Nanobody swaps against a Hamiltosporidium Sm-like protein

The target is a putative U6 snRNA-associated Sm-like protein from Hamiltosporidium: MYPLTLIRISKGKNIEVELKNNDIYEGQLIECDLLMNMHLSTVVVKSLSKDPYFLEDCFLKGSVIKFVKLKENAMNKQEILEKRSQKNKVK

The starting nanobody, numbered sequentially like the target: QVQLQESGGGLVQPGGSLRLSCAASGLTFSSYSMGWFRQAPGKEREFVAMILRRYGYTDYADSVKGRFTISRDNGKNTVYLQMDSLKPEDTAVYYCAATSKRYYSRTNFDYIDSWGQGTQVTVSS

Here is the predicted structure of the unmutated complex.
């Protein structure tokens, strides 16, 4: 599970959000507040039981979110920073 | 009344290019997301590309990604499909479509408000 700071610095990037009902929302993060409530734009919704569909905008309550996966671009930068920071703290 | 009129279809050799145009009237064009769809003989109509009314967002079927480009000119109430590197499997009637819905699907087209009459694209082998 990523810390909230990592998610919030991904504003403007595509992210993947898995909900507690196992649906996957993939879209551009417009805003994420301190309760993990999110506004996503240009969202594809993927489910096991239905064909994917696309939403212009989507507003998710933090309470329905299981976990977030960050896109390669954002993850690469933050993973490097986190590995360097964690390495220093653990020493 | 919303009307969509396609143009630019024709016969082209494999590897060639065509540019389709779709002129829209009877609507506030900037309030609509626009799409291109196609239907080959004996097959169901399929999604080709979508351009949303917002965000500059475009989406493509996997079979055309990297070869086709959808664009729009809100000043001319026109949506375009630039088709490059054409293949025989691209042969179909191409339909312009408009939707005021805030969602779309690549496989269920019930969200489409209006369809054009279609333009034939034939890629000779």
């Amino acid at each position: 599970m990523y810390p909230l700071t990592l998610i919030r610095i991904s504003k403007g990037k595509n992210i993947e959000v898995e909900l507690k009902n196992n649906d996957i929302y993939e879209g551009q993060l417009i805003e994420c507040d301190l309760l993990m409530n999110m506004h996503l734009s240009t969202v594809v919704v993927k489910s096991l039981s239905k064909d994917p569909y696309f939403l212009e905008d989507c507003f998710l309550k933090g309470s329905v979110i299981k976990f977030v996966k960050l896109k390669e671009n954002a993850m690469n930068k933050q993973e490097i920073l986190e590995k360097r920071s964690q390495k220093n703290k653990v020493k | 009344q919303v009307q969509l009129q396609e143009s630019g279809g024709g016969l082209v050799q494999p590897g060639g290019s065509l540019r389709l145009s779709c002129a829209a009237s009877g609507l506030t064009f900037s309030s609509y997301s626009m799409g291109w769809f196609r239907q080959a003989p004996g097959k169901e109509r399929e999604f080709v590309a979508m351009i949303l009314r917002r965000y500059g967002y475009t989406d493509y079927a996997d079979s055309v990604k990297g070869r086709f480009t959808i664009s729009r000119d809100n000043g001319k109430n026109t949506v375009y499909l630039q088709m490059d590197s054409l293949k025989p499997e691209d042969t179909a009637v191409y339909y312009c479509a408009a939707t005021s819905k805030r969602y779309y699907s690549r496989t269920n087209f019930d969200y489409i408000d209006s369809w054009g009459q279609g333009t034939q694209v034939t890629v000779s082998s």

All structures and effects on binding described here are computer predictions, not laboratory measurements.

Step 1 is Y55W/R102K/Y103I. The binder's Tyr55, in CDR2, lies against target Ser41, Thr42 and Asp57 and hydrogen-bonds to Asp57. In CDR3, Arg102 makes a backbone hydrogen bond with target Glu56, and Tyr103 rests on target Leu55. In the prediction, these swaps seem to hurt binding badly. The variant has no reliable pose. Tryptophan is bulkier than tyrosine and lacks its hydroxyl, which could matter, but any of the three may be responsible.

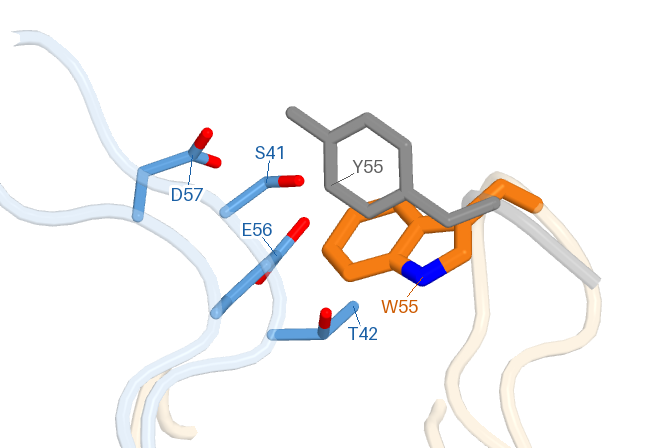
Y55W laid onto the earlier pose near target Ser41, Thr42, Glu56 and Asp57, with the old side chain gray, the new one orange and the target blue. Only one of the repeated predictions is pictured each time, with dashes for its possible hydrogen bonds; the text follows the consensus of the predictions, so the two can differ.

Step 2 alters CDR3 by Y104F/S105P. Tyr104 lies against target Phe54, the two backbones hydrogen-bonded, while Ser105 only grazes target Pro52. The predicted grip loosens greatly, and the placement becomes uncertain. Phenylalanine keeps the ring, so I suspect proline of bending the neighbouring backbone, though the lost hydroxyl may count too.

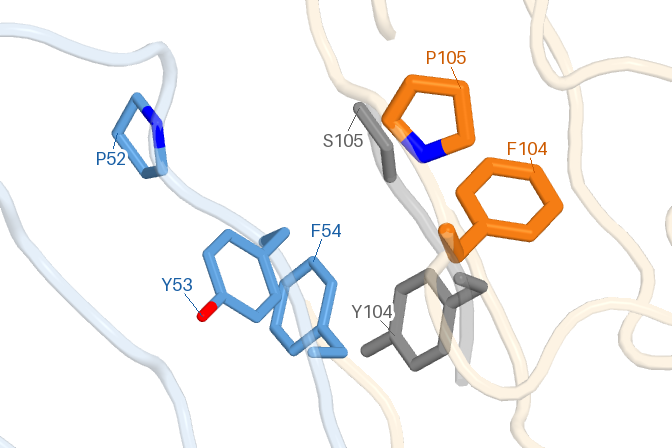
Y104F/S105P beside target Pro52, Tyr53 and Phe54.

Step 3, Y55W/T107S, replaces Tyr55 again, along with CDR3's Thr107, which hydrogen-bonds to target Asp51. Predicted binding drops steeply, with no dependable pose. Serine keeps a hydroxyl, so tryptophan is the likelier culprit, although it is not tested alone.

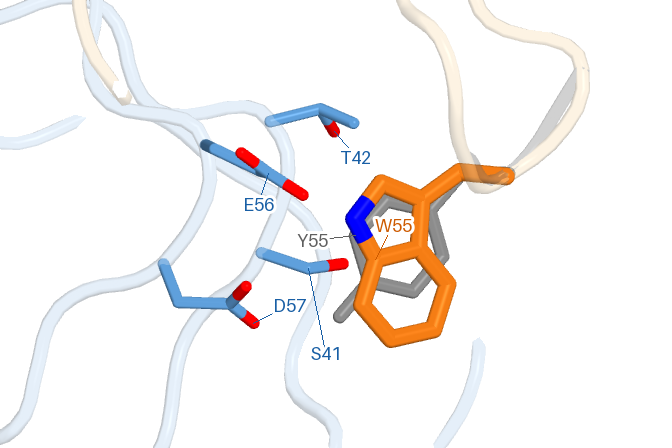
Y55W laid onto the earlier pose, with target Ser41, Thr42, Glu56 and Asp57.

Step 4 is S31D/G56S/Y57F. The binder's Ser31, in CDR1, and Gly56, in CDR2, make no lasting target contact, and Tyr57 leans on target Thr42. Relative to the starting design, this variant is predicted to bind better, and it becomes the running best. Phe57 still meets Thr42, suggesting that a ring suffices there. Asp31 and Ser56 make no steady contact, but the binder's Arg53 now lies against target Glu56 as well as forming its existing salt bridge. Serine might steady CDR2, being less flexible than glycine, but the credit cannot be divided.

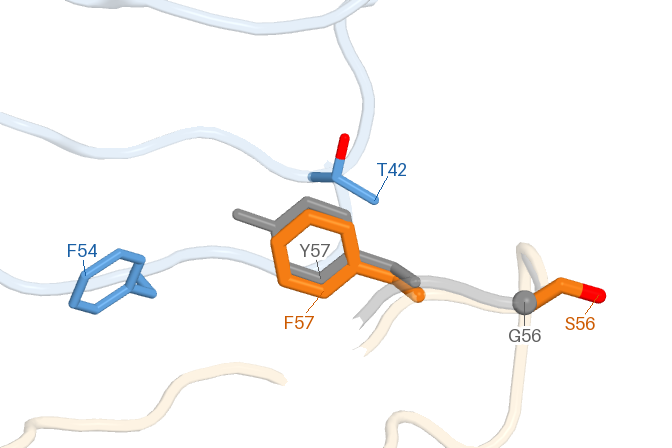
Y57F and G56S near target Thr42 and Phe54.

Step 5, R53E/Y104A, replaces the arginine paired with target Glu56 and the tyrosine against target Phe54. Binding is expected to fall far below the running best, and no clear pose emerges. Both swaps are plausible causes: glutamate puts a negative charge beside an acid, and alanine removes an aromatic ring.

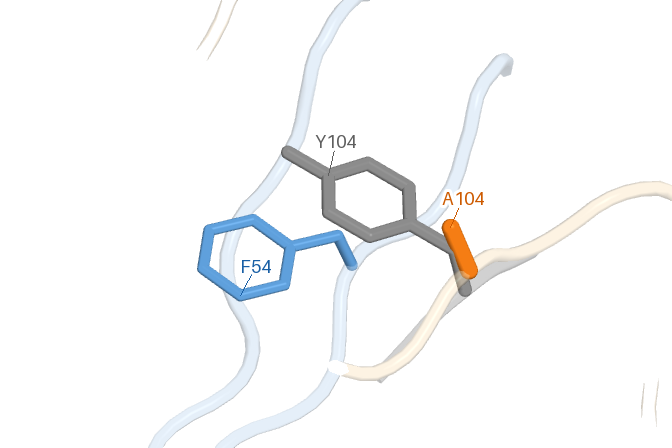
Y104A laid onto the earlier pose beside target Phe54.

Step 6 is R54S/Y55N/R106F. In CDR2, Arg54 forms salt bridges with target Glu56 and Asp57, and Tyr55 now touches Glu56 along with its earlier partners. CDR3's Arg106 lies against target Phe54. Modelled binding deteriorates sharply, leaving the pose unresolved. Serine cannot balance the acids and asparagine covers less surface than tyrosine, so CDR2 probably loses much of its hold.

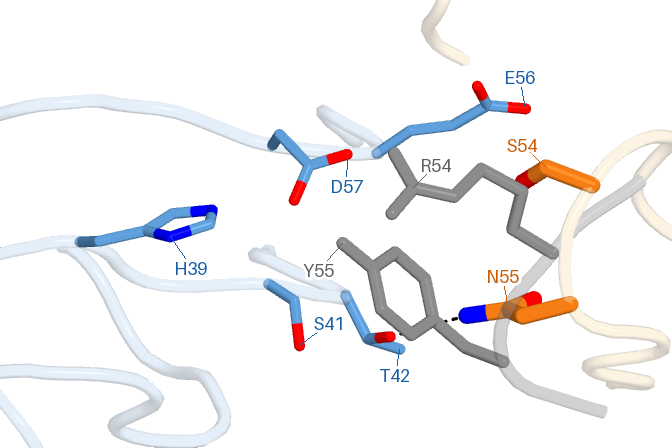
Y55N and R54S near target His39, Ser41, Thr42, Glu56 and Asp57.

Step 7, Y55N/D59E/K101R, changes Tyr55 and two peripheral binder residues: Asp59, which brushes target Phe54, and Lys101, which brushes target Glu56. The combination seems very harmful to predicted binding, and its placement is unreliable. The peripheral swaps both conserve charge, which points toward the loss of Tyr55 without proving it.

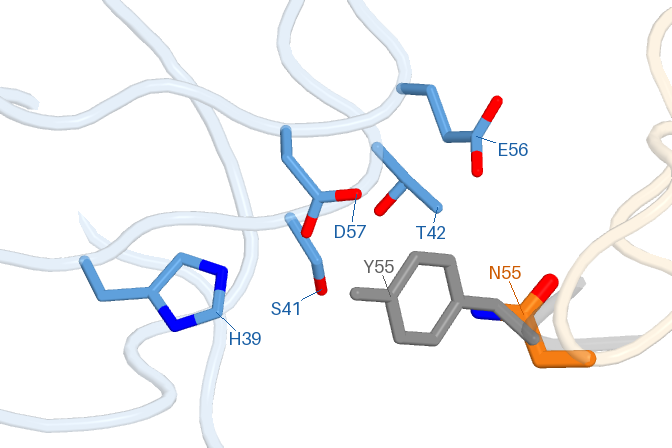
Y55N laid onto the earlier pose, with target His39, Ser41, Thr42, Glu56 and Asp57.

In step 8, Y55V/R106S replaces the tyrosine bonded to target Asp57 and the arginine lying on target Phe54. The computed grip becomes much looser, with no settled pose. Both new side chains are short, and valine has no side-chain hydrogen bond to offer, so both patches probably lose contact.

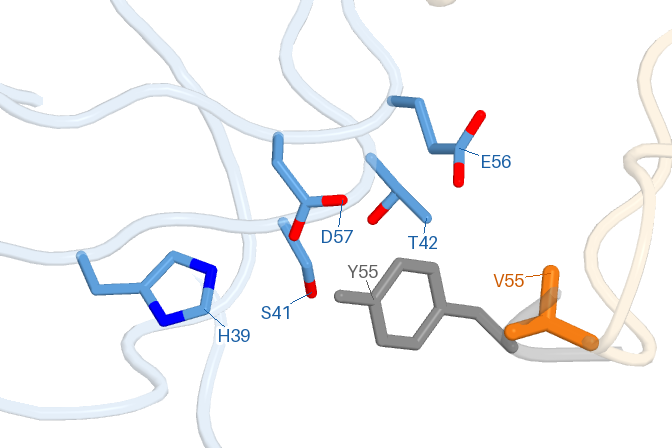
Y55V laid onto the earlier pose, with target His39, Ser41, Thr42, Glu56 and Asp57.

Step 9 is L52V/F57P/Y104E. The binder's Leu52 just reaches target Thr42, Phe57 rests on it, and Tyr104 meets target Phe54. Predicted binding drops a long way, and the binder cannot be placed with confidence. Two aromatic side chains go at once, and proline may also distort CDR2.

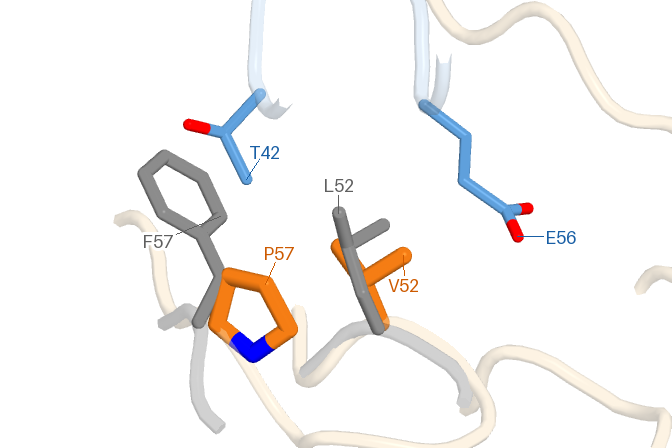
F57P and L52V laid onto the earlier pose near target Thr42 and Glu56.

Step 10 is R54K/I112V. Arg54 pairs with target Glu56 and Asp57, while Ile112, in CDR3, has no steady target contact. Relative to the running best, the prediction is for better binding, and both swaps are carried forward. Lys54 keeps the salt bridges to both acids and also lies against Glu56. Its slimmer tip may fit more closely while supplying the same charge. Val112 makes no steady contact either, but an indirect contribution cannot be excluded.

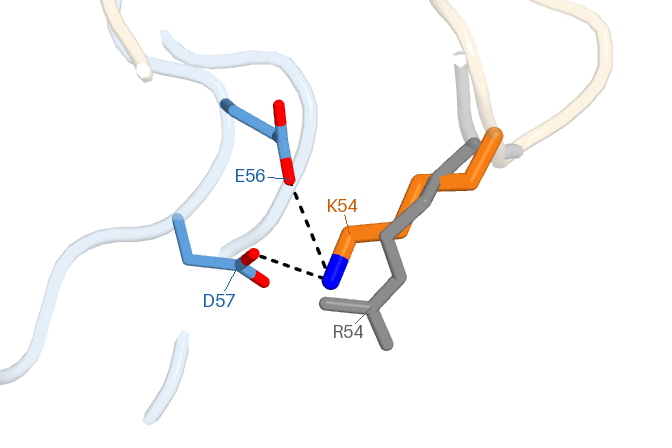
R54K beside target Glu56 and Asp57.

Step 11, L52F/R53P/Y104E, changes the binder's Leu52 at the edge of target Thr42, Arg53 on target Glu56 and Tyr104 on target Phe54. Binding is expected to decrease greatly from the running best, and no trustworthy pose results. Proline cannot make the salt bridge, and glutamate is probably a poor partner for a phenyl ring.

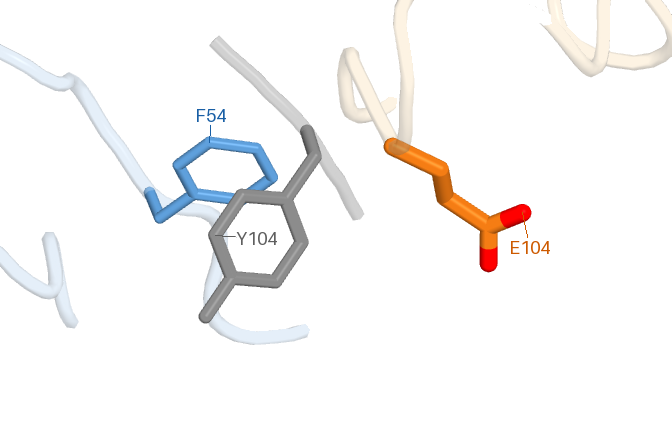
Y104E beside target Phe54.

Step 12 is R53Y/F57D/Y103I. The binder's Arg53 pairs with target Glu56 and Phe57 covers target Thr42, while Tyr103 now only skims target Phe54 and Leu55. Computed binding deteriorates severely, with the pose in doubt. CDR2 loses a positive charge and gains a negative one, which likely suits this acidic surface poorly.

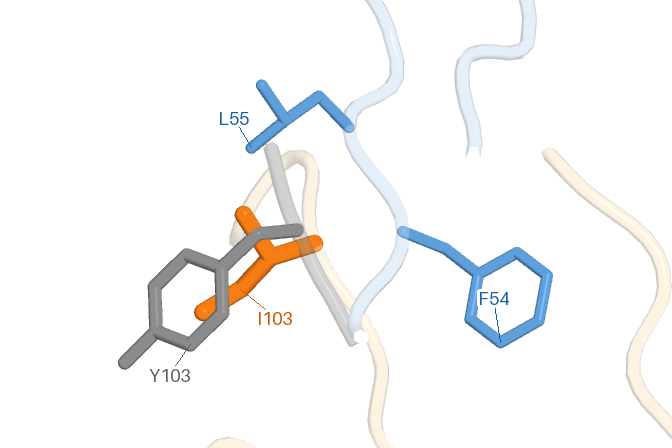
Y103I laid onto the earlier pose near target Phe54 and Leu55.

Step 13 is Y55F/F57M/R102K. Tyr55 hydrogen-bonds to target Asp57, Phe57 sits on target Thr42, and Arg102 now rests against target Glu56 besides bonding to its backbone. These swaps seem to do great harm to predicted binding, and no convincing pose remains. Phenylalanine removes only the hydroxyl of Tyr55, hinting that the bond to Asp57 matters. Still, methionine gives up a ring, and R102K also figured in the loss at step 1.

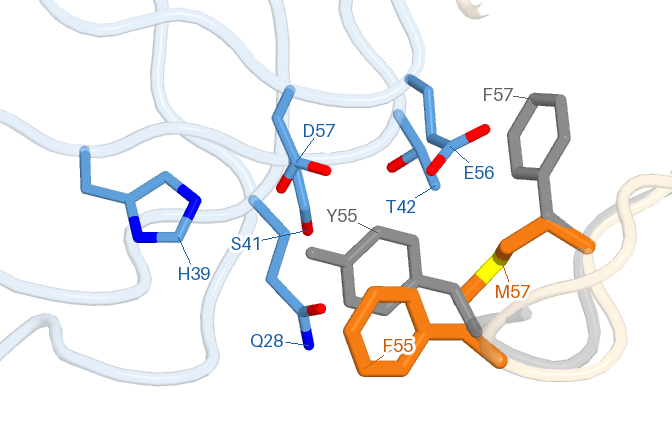
Y55F and F57M laid onto the earlier pose, with target His39, Ser41, Thr42, Glu56 and Asp57.

Step 14 alters the binder by Y55W/S105D/R106L. Tyr55 spans target Ser41, Thr42, Glu56 and Asp57, Ser105 grazes target Pro52 and Tyr53, and Arg106 contacts target Phe54. The modelled grip weakens greatly, without a reliable pose. Tryptophan again accompanies a loss, and the other swaps make CDR3 more negative, perhaps unwelcome near target Asp51.

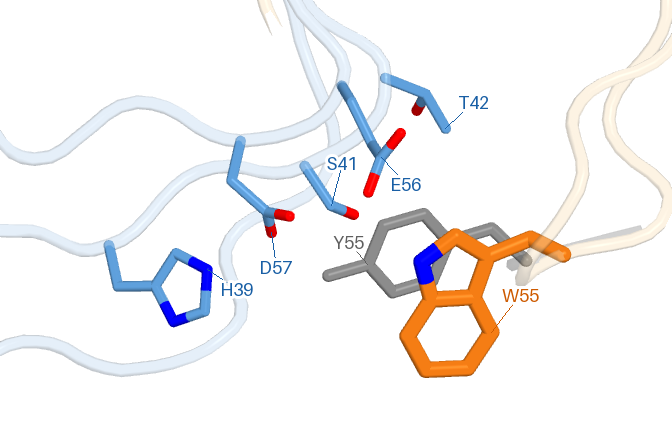
Y55W laid onto the earlier pose, with target His39, Ser41, Thr42, Glu56 and Asp57.

Step 15 is S33H/K54N/T107Y. CDR1's Ser33 lightly touches target Glu56, Lys54 bridges target Glu56 and Asp57, and Thr107 both hydrogen-bonds to and nestles against target Asp51. Predicted binding falls sharply, and the placement is unclear. Asparagine, like serine earlier, removes the charge at binder position 54, and the two larger side chains may crowd the interface.

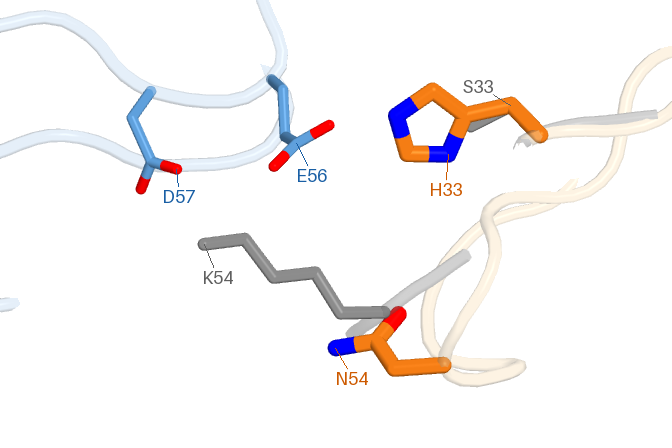
K54N and S33H laid onto the earlier pose near target Glu56 and Asp57.

Step 16, F57Y/D110G, restores the tyrosine over target Thr42 and replaces CDR3's Asp110, which has no steady target contact. The prediction puts its binding far below that of the running best. Yet Tyr57 still meets Thr42 and also reaches target Phe54, so the contacts do not explain the loss. Glycine may loosen CDR3, or the hydroxyl may be unfavourable, which would agree with step 4.

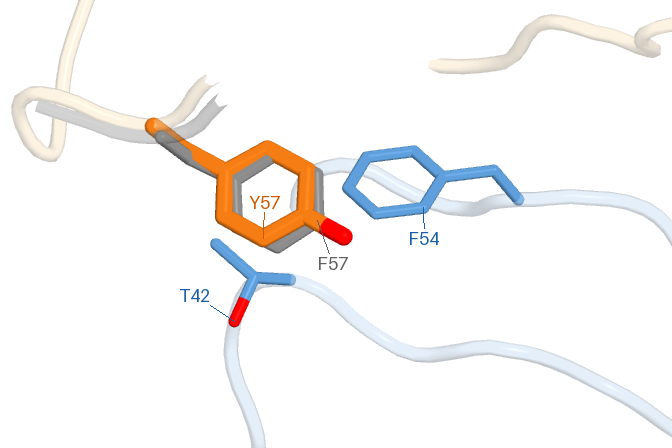
F57Y beside target Thr42 and Phe54.

Step 17, R53P/T107D, replaces the binder's partners for two target acids, Arg53 at Glu56 and Thr107 at Asp51. Binding is expected to decrease heavily, and no firm pose appears. One swap removes a salt bridge, while the other probably sets two carboxylates against each other.

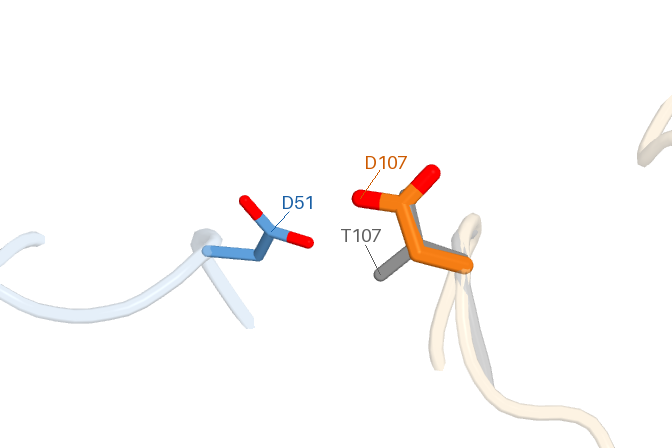
T107D laid onto the earlier pose beside target Asp51.

Step 18 is F57E/Y103W/Y104S. The binder's Phe57 lies on target Thr42, Tyr103 skims target Phe54 and Leu55, and Tyr104 lies along Phe54. Predicted binding deteriorates badly, and the pose is uncertain. Serine could in principle keep the backbone hydrogen bond, but it offers Phe54 little surface, and glutamate trades another ring for an acid.

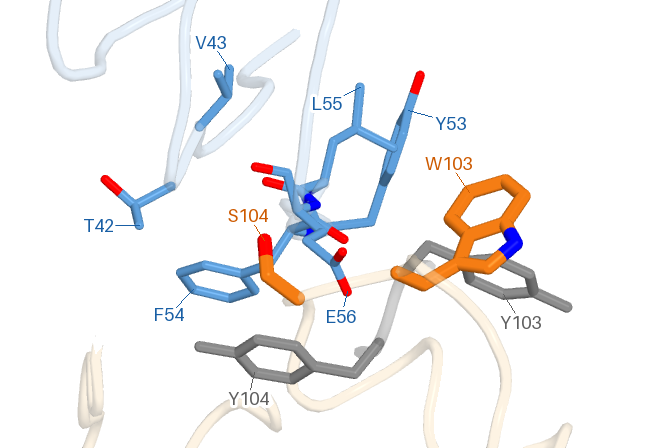
Y104S and Y103W laid onto the earlier pose, with target Thr42, Tyr53, Phe54, Leu55 and Glu56.

Step 19 is Y55V/D59H/Y104F. The binder's Tyr55 bonds to target Asp57, Asp59 brushes target Phe54, and Tyr104 lies against that same residue. The swaps seem to hurt computed binding greatly, again leaving no dependable pose. Losing Tyr55 is a likely cause, but Y104F has now appeared in two large losses and cannot be assumed harmless.

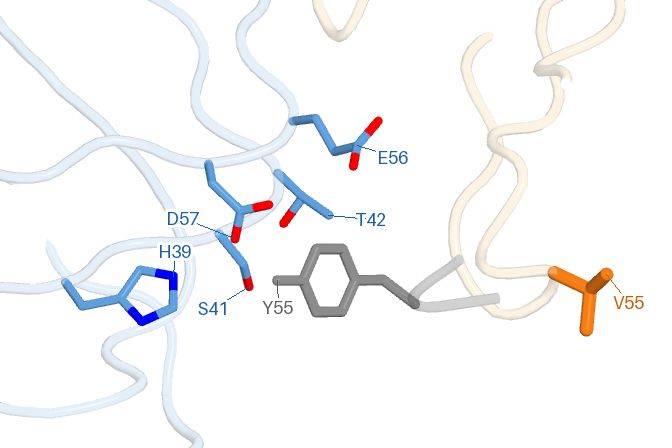
Y55V laid onto the earlier pose, with target His39, Ser41, Thr42, Glu56 and Asp57.

The overall best is the design from step 10, carrying S31D/R54K/G56S/Y57F/I112V. It has a confidently modelled interface and is predicted to bind far better than the starting nanobody. Its sequence is: QVQLQESGGGLVQPGGSLRLSCAASGLTFSDYSMGWFRQAPGKEREFVAMILRKYSFTDYADSVKGRFTISRDNGKNTVYLQMDSLKPEDTAVYYCAATSKRYYSRTNFDYVDSWGQGTQVTVSS

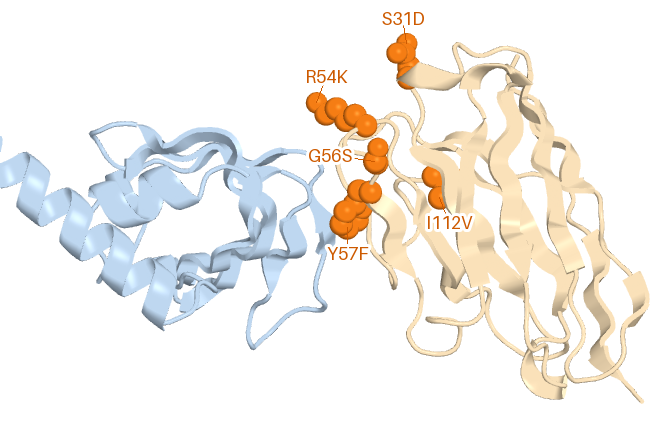
The final complex, with the target pale blue, the binder pale orange and the side chains that differ from the start as orange spheres.

For this target, the predictions favor positive charge in CDR2 facing the acidic Glu56 and Asp57, with arginine at binder position 53 and lysine, or possibly arginine, at 54. They favor tyrosine at binder position 55, covering target Ser41 and Thr42 and hydrogen-bonding to Asp57; every variant without it fares far worse. Binder position 57 appears to want an aromatic ring over Thr42, with phenylalanine in the best design.

In CDR3, they favor keeping Arg102 and Tyr104, whose backbones bond to the target's at Glu56 and Phe54, along with Arg106 against Phe54 and the small, hydroxyl-bearing Thr107 at Asp51. They argue against removing those charges and rings, placing acids opposite the target's acids, or putting proline in the contact loops. Because every step changes several residues, these preferences are inferred from combinations, and no single swap is shown to be decisive.